User: A valine on one of the target's helices sits among side chains from a nanobody's CDR1, CDR2 and framework. The target is a corrinoid adenosyltransferase from Verrucomicrobiota.

Target sequence: MSIATKTGDDGTTALLFRKRVSKTHPRVMTYGRVDELSSALGLCRAFSQDEVTKAAILQIQQQLIHFMGELATDDEDQERYQEKYGKDAITMDMVDRFSDLVKEKEETVTFRGWTFAGETVADAFFDQARTTCRRAERGVVALKESGATIRPELIQYLNRLADLLWLWGREHA

Starting nanobody: DVQLQESGGGLVQAGGSLRLSCAASGSTFIFYALGWWRQAPGKEREFVARIKSGGRITLADSVKGRFTISIDSAENTLALQMNRLKPEDTAVYYCFAKNGKEYWGQGTQVTVSS

Backbone model:
Amino acid sequence: MSIATKTGDDGTTALLFRKRVSKTHPRVMTYGRVDELSSALGLCRAFSQDEVTKAAILQIQQQLIHFMGELATDDEDQERYQEKYGKDAITMDMVDRFSDLVKEKEETVTFRGWTFAGETVADAFFDQARTTCRRAERGVVALKESGATIRPELIQYLNRLADLLWLWGREHA
Amino acid sequence: DVQLQESGGGLVQAGGSLRLSCAASGSTFIFYALGWWRQAPGKEREFVARIKSGGRITLADSVKGRFTISIDSAENTLALQMNRLKPEDTAVYYCFAKNGKEYWGQGTQVTVSS
Repeated sequence: MSIATKTGDDGTTALLFRKRVSKTHPRVMTYGRVDELSSALGLCRAFSQDEVTKAAILQIQQQLIHFMGELATDDEDQERYQEKYGKDAITMDMVDRFSDLVKEKEETVTFRGWTFAGETVADAFFDQARTTCRRAERGVVALKESGATIRPELIQYLNRLADLLWLWGREHA
Repeated sequence: DVQLQESGGGLVQAGGSLRLSCAASGSTFIFYALGWWRQAPGKEREFVARIKSGGRITLADSVKGRFTISIDSAENTLALQMNRLKPEDTAVYYCFAKNGKEYWGQGTQVTVSS
């Protein structure tokens, strides 16, 4: 069995529940940006020496699997998605936990004025993940503005995660 | 929804070693502080060790040089390596985690015989 299945050679792919769409479908493009974010987080995790942070990033990457699954579900299948996968969906509690972590780090991270990322390999990757996260957030907002069904938790999750990634970058500088 | 479960407790002779582990189960979650507390019979629960995001480790004075706290981020487990154990280390040891909310395990008994 080859990993090259060729089922997408005509420029189409499948959303969840077997709906075929263009590879440029707004939902496909948007979850692709979240996939890029997950890859950027993988570099952060690989180069961080902070075991607490590495554990947190792995949990975020697992949450992003379900984030992408929800994005990959067309409007007409959203109720079906929640019935099957709702126990693993992105929740407001997850966003609140990011907010709590941001507050904790703001109390302990010394702000020494404006600097560019890149003092260390790790801080550079965290800053790249931050910008990738903001790009993914803009993608989700654009998807919602086009009329797609998008829960507010998804946008808030990415918005708050970007703040956390900035602070993690400072800690790794 | 988040449950912490300790393991590795037991009976050991003074001077010996034990390794406690704590695993989290339930929903996926993010913590910024993890640690260990202990409670001896008739005493208040006391701090033992903590590791915070940023890598800062804090140990109680009574265990410095003998106990080591660590995380296996791939397995999402917290550990406490306890060396040169003394009878006064006898207690129920509780895993603790924090992310804006506080989470406690059910505890594991450590008994150090003289």

How should I read what follows?

Expert: Every structure and outcome is a computed prediction, with no laboratory measurement behind it. Numbering runs sequentially along each chain rather than by an antibody scheme, making that valine the target's Val52. Each round tests a binder mutation against the template, the best design so far.

User: Binder Ile30, in CDR1, rests against the target's Ala56, Gln59, Ile60 and Leu101. How does Ile30Phe change predicted affinity?

Expert: Predicted affinity falls steeply, and the variant has no reliable pose. This largely hydrophobic patch may be too tight for a rigid aromatic ring.

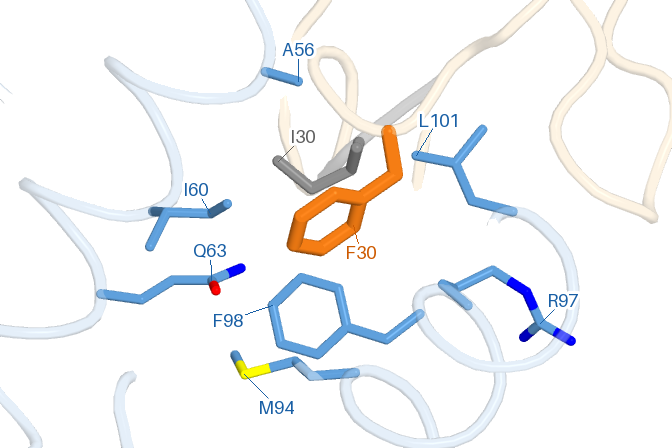
Ile30Phe near Ala56, Ile60 and Leu101, with the old side chain gray, the new one orange and target residues blue. Dashes in these pictures mark polar contacts in a single prediction; the discussion ignores those that don't recur across predictions.

User: Next door, Phe31 only grazes target Val52. Does Phe31Ser lose affinity?

Expert: Yes, it is predicted to, and the binder's placement becomes uncertain. So slight a contact hardly explains that; the ring may instead support CDR1's shape.

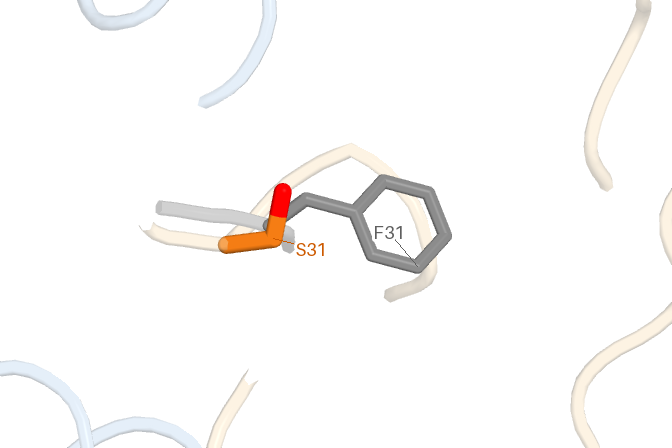
Phe31Ser, with no target residue near enough to draw.

User: Tyr32, also in CDR1, lies against target Leu101 and Glu104. Is Tyr32His favourable?

Expert: It is predicted to be neutral, so the template stays. Histidine keeps those contacts, and binder Ile30 picks up target Phe98. Either ring seems able to cover this surface.

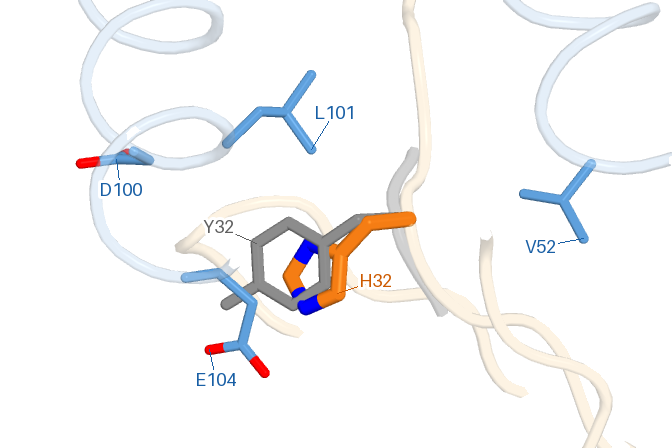
Tyr32His beside target Leu101 and Glu104.

User: Back to Ile30, on the target's Ala56, Gln59, Ile60 and Leu101. Is Ile30Asn a downgrade?

Expert: Yes, a large predicted downgrade, with no dependable pose. Asparagine is similar in size but polar. Taken with phenylalanine, this suggests the patch needs both hydrophobicity and the right shape.

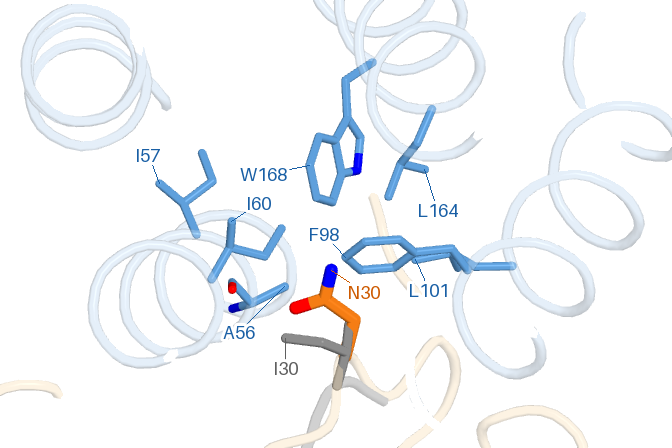
Ile30Asn laid onto the earlier design's pose, near target Ala56, Ile60, Phe98 and Leu101.

User: CDR1's Thr28 leans on target Gln59 and hydrogen-bonds to Gln63. After Thr28Asp, how well does the nanobody bind?

Expert: Probably far less well, and no trustworthy pose emerges from the prediction. A carboxylate may be costly to shield from water here, or be repelled by the target's Asp93.

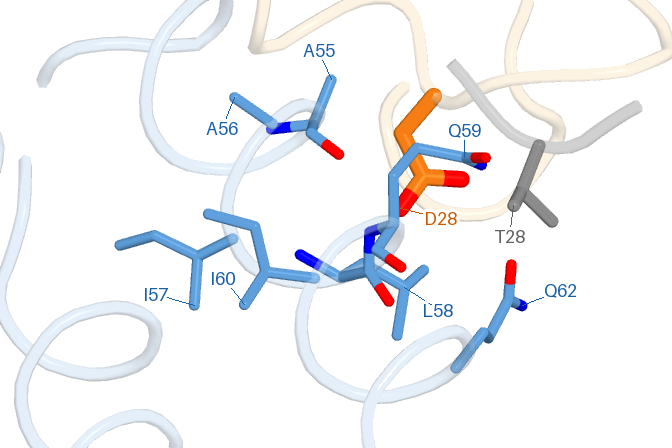
Thr28Asp laid onto the earlier design's pose, near target Gln59, Ile60 and Gln62.

User: Ser27, in the same loop, has no consistent target contact. Does binding survive Ser27Asn intact?

Expert: Yes, and predicted binding improves, making this the template. Asn27 just brushes target Gln63. Its longer polar side chain may help, though that contact explains little.

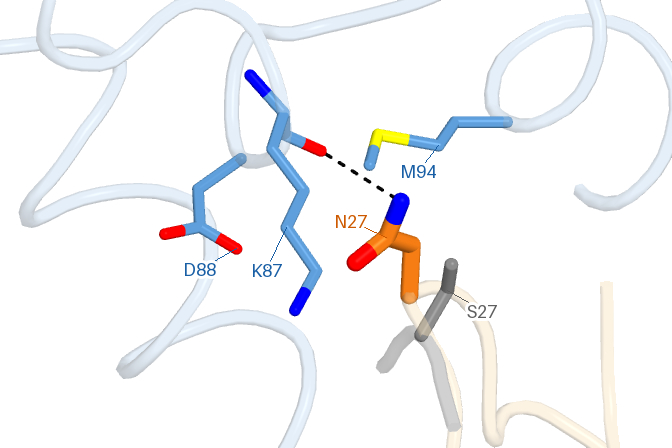
Ser27Asn near target Lys87, Asp88 and Met94.

User: In this template, Thr28 only skims target Gln63 and Met94. What does Thr28Asn do to predicted affinity?

Expert: Predicted affinity rises, and Asn28 joins Asn27 in the template. It lightly touches target Gln59 and Gln63. Unlike aspartate, a neutral amide can donate hydrogen bonds as well as accept them, which may suit these glutamines.

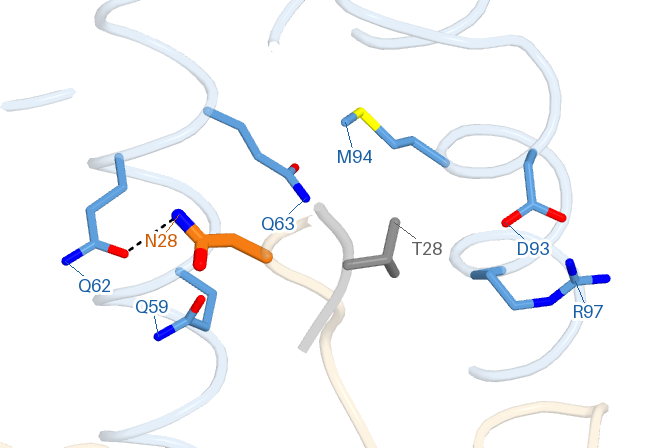
Thr28Asn near target Gln59, Gln63, Asp93 and Met94.

User: Phe31 still just grazes target Val52. Does Phe31Ser lose affinity in this background?

Expert: Yes, the predicted loss is large. Ser31 brushes target Val52 and Leu101, while binder Asn27 gains hydrogen bonds to Gln63 and Lys87, and Asn28 to Gln63. These gains don't account for the loss, which again suggests a structural role for the ring.

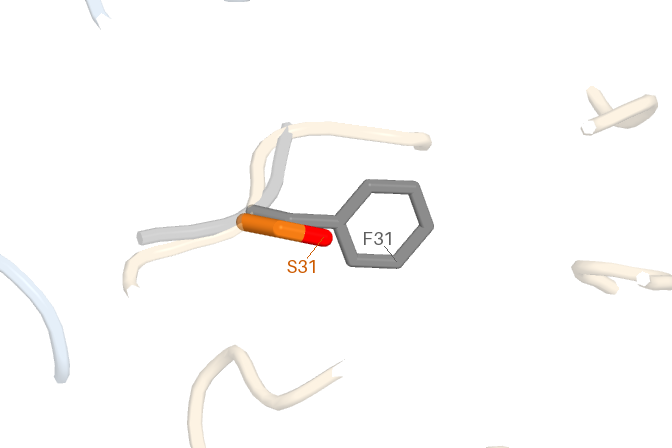
Phe31Ser, with no target residue within drawing range.

User: In CDR2, Gly55 makes glancing contact with the target's loop residue Asp50. Is Gly55Glu favourable?

Expert: No, it is predicted to be unfavourable. Glu55 settles against target Gln49 and Asp50, and binder Ser53 loses its hydrogen bond to Thr53. Neighbouring negative charges, or the loss of glycine's flexibility, could be responsible.

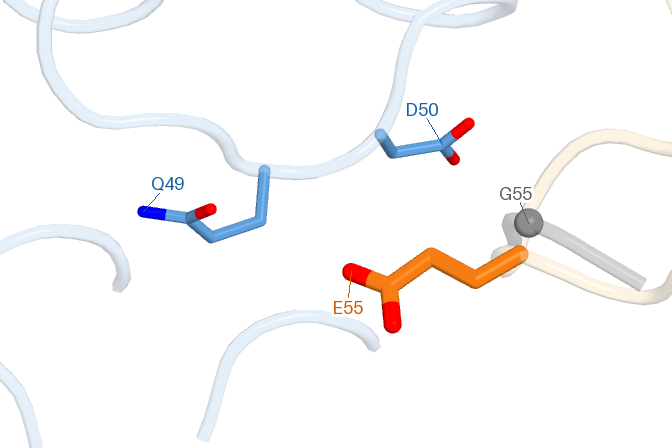
Gly55Glu beside target Gln49 and Asp50.

User: CDR1's Phe29 is only lightly in touch with target Gln59. Is Phe29Ala a downgrade?

Expert: No, it is a large predicted upgrade, and Ala29 enters the template. Alanine still brushes Gln59. Binder Asn27 now hydrogen-bonds through its backbone to target Gln63, bonds to Lys87's backbone and rests on Met94, while Ile30 gives up Ile60 and Phe98. Removing the ring may let the loop settle differently.

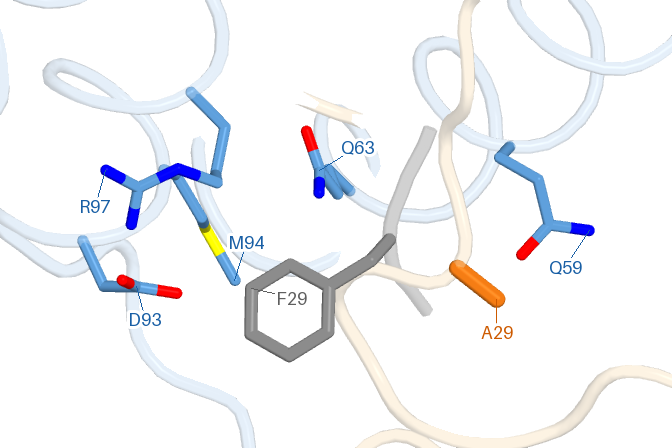
Phe29Ala near target Gln59, Gln63, Met94 and Arg97.

User: CDR2's Ser53 sits on target Val52 and hydrogen-bonds to Thr53 and Lys105. How well does the Ser53Tyr variant bind?

Expert: It is predicted to bind about as well, leaving the template unchanged. Tyr53 lies against target Val52, Glu104, Lys105 and Glu171, and hydrogen-bonds to Glu104 and Thr108. The new contacts apparently just offset serine's lost bonds.

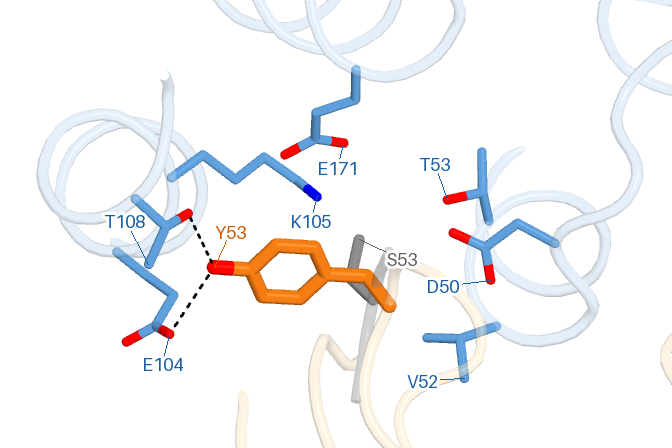
Ser53Tyr among target Val52, Glu104, Lys105, Thr108 and Glu171.

User: CDR3's Lys101 forms a salt bridge with target Asp93 and lies against the similarly charged Arg97. Does binding survive Lys101Tyr intact?

Expert: No, predicted binding weakens. Tyr101 keeps the Arg97 contact but loses the salt bridge, and binder Ser53's backbone bond to Lys105 also disappears. Attraction to Asp93 seems to outweigh repulsion from Arg97.

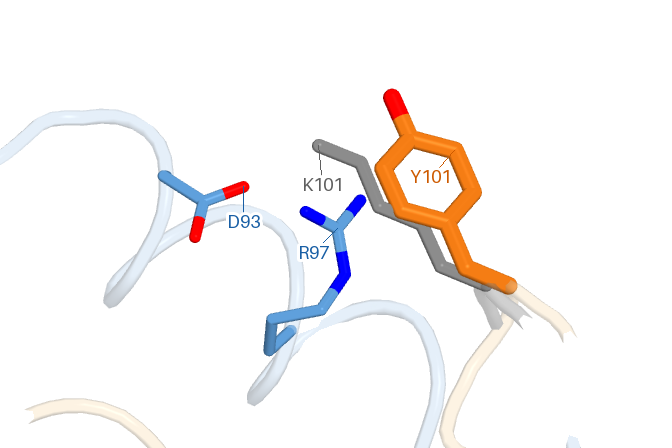
Lys101Tyr beside target Asp93 and Arg97.

User: Gly54, in CDR2, makes a backbone hydrogen bond to target Asp50. What happens to predicted affinity with Gly54His?

Expert: Predicted affinity falls. His54 keeps that bond and adds hydrogen bonds to target Glu171, while binder Arg56 gains a salt bridge to Glu104. However, binder Ile51 leaves Val52, and Ser53 loses its Thr53 bond and its backbone bond to Lys105. Fitting the ring probably displaces CDR2.

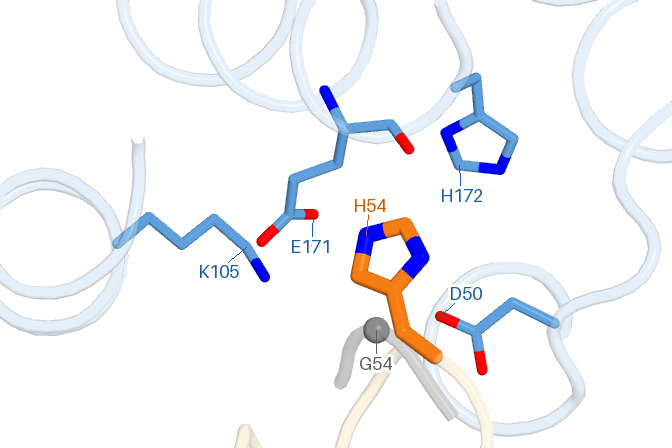
Gly54His near target Asp50, Lys105 and Glu171.

User: Starting again from Gly54 and its bond to target Asp50, does Gly54Arg lose affinity?

Expert: No, predicted affinity is roughly preserved, and the template keeps glycine. Arg54 retains the bond and rests on target Glu171, to which binder Ser53 now hydrogen-bonds. Binder Arg56 replaces Lys52 in bridging to Glu104, while Leu34 and Ile51 leave Val52. Both substitutions seem to shift the loop, but flexible, positive arginine may compensate better among these acidic residues.

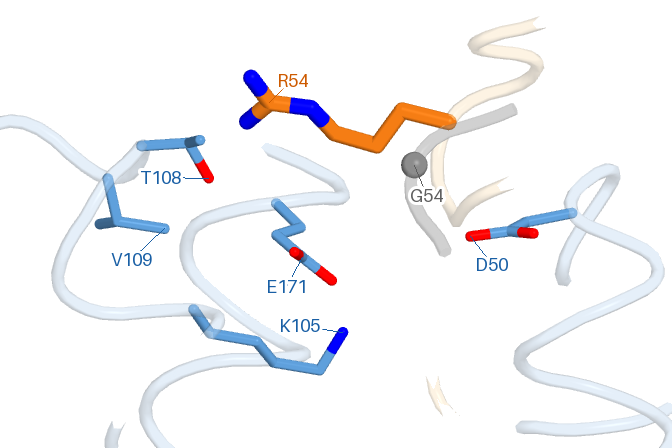
Gly54Arg near target Asp50, Lys105, Thr108 and Glu171.

User: Asn27 hydrogen-bonds to target Gln63 and Lys87 and rests on Met94. Is the reversion Asn27Ser favourable?

Expert: It is predicted to be neither helpful nor harmful, so Asn27 stays. Serine keeps only the backbone bond to Gln63. With Asn28 and Ala29 present, the earlier advantage of Asn27 seems to fade.

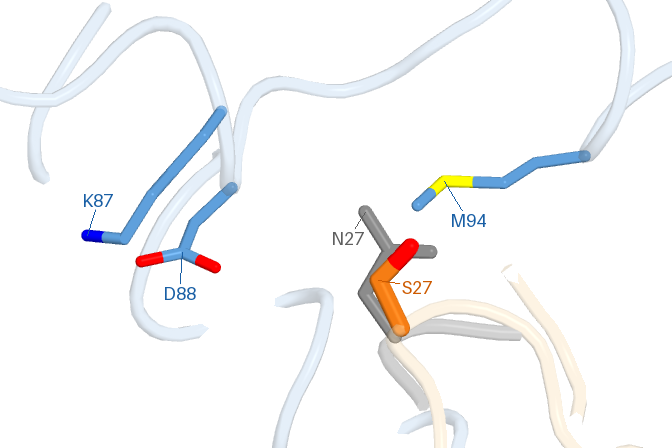
Asn27Ser near target Lys87, Asp88 and Met94.

User: Which design is best overall?

Expert: The one carrying Ser27Asn, Thr28Asn and Phe29Ala. It is predicted to bind far better than the start, with a confidently modelled interface.

Final nanobody: DVQLQESGGGLVQAGGSLRLSCAASGNNAIFYALGWWRQAPGKEREFVARIKSGGRITLADSVKGRFTISIDSAENTLALQMNRLKPEDTAVYYCFAKNGKEYWGQGTQVTVSS

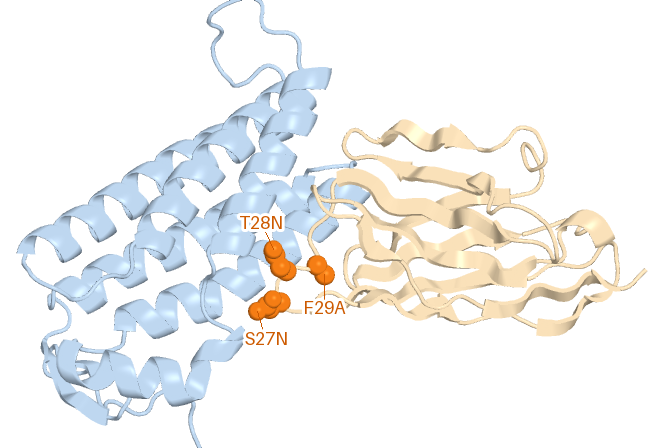
The whole final complex, with the target pale blue, the binder pale orange and side chains that differ from the start as orange spheres.

User: What does this target want from a binder?

Expert: The predictions favour a close fit between CDR1 and the target's helices. Keep isoleucine at binder position 30, against Ala56 and Gln59, and phenylalanine at 31, despite its scant contact. Position 29 does much better with alanine than phenylalanine. Position 28 favours a neutral amide, which in the final model hydrogen-bonds to target Gln63 and Asp93. Position 27 then accepts asparagine or serine, and tyrosine or histidine at 32 can cover target Leu101 and Glu104.

Target Val52 is covered by binder Leu34, Ile51, Ser53 and Ile71, though of these only Ser53 is varied. In CDR2, tyrosine at 53 and arginine at 54 are tolerated without predicted gain. In CDR3, lysine at 101 is favoured for pairing with target Asp93.

The predictions argue against phenylalanine or asparagine at 30, serine at 31, aspartate at 28, glutamate at 55, histidine at 54 and tyrosine at 101.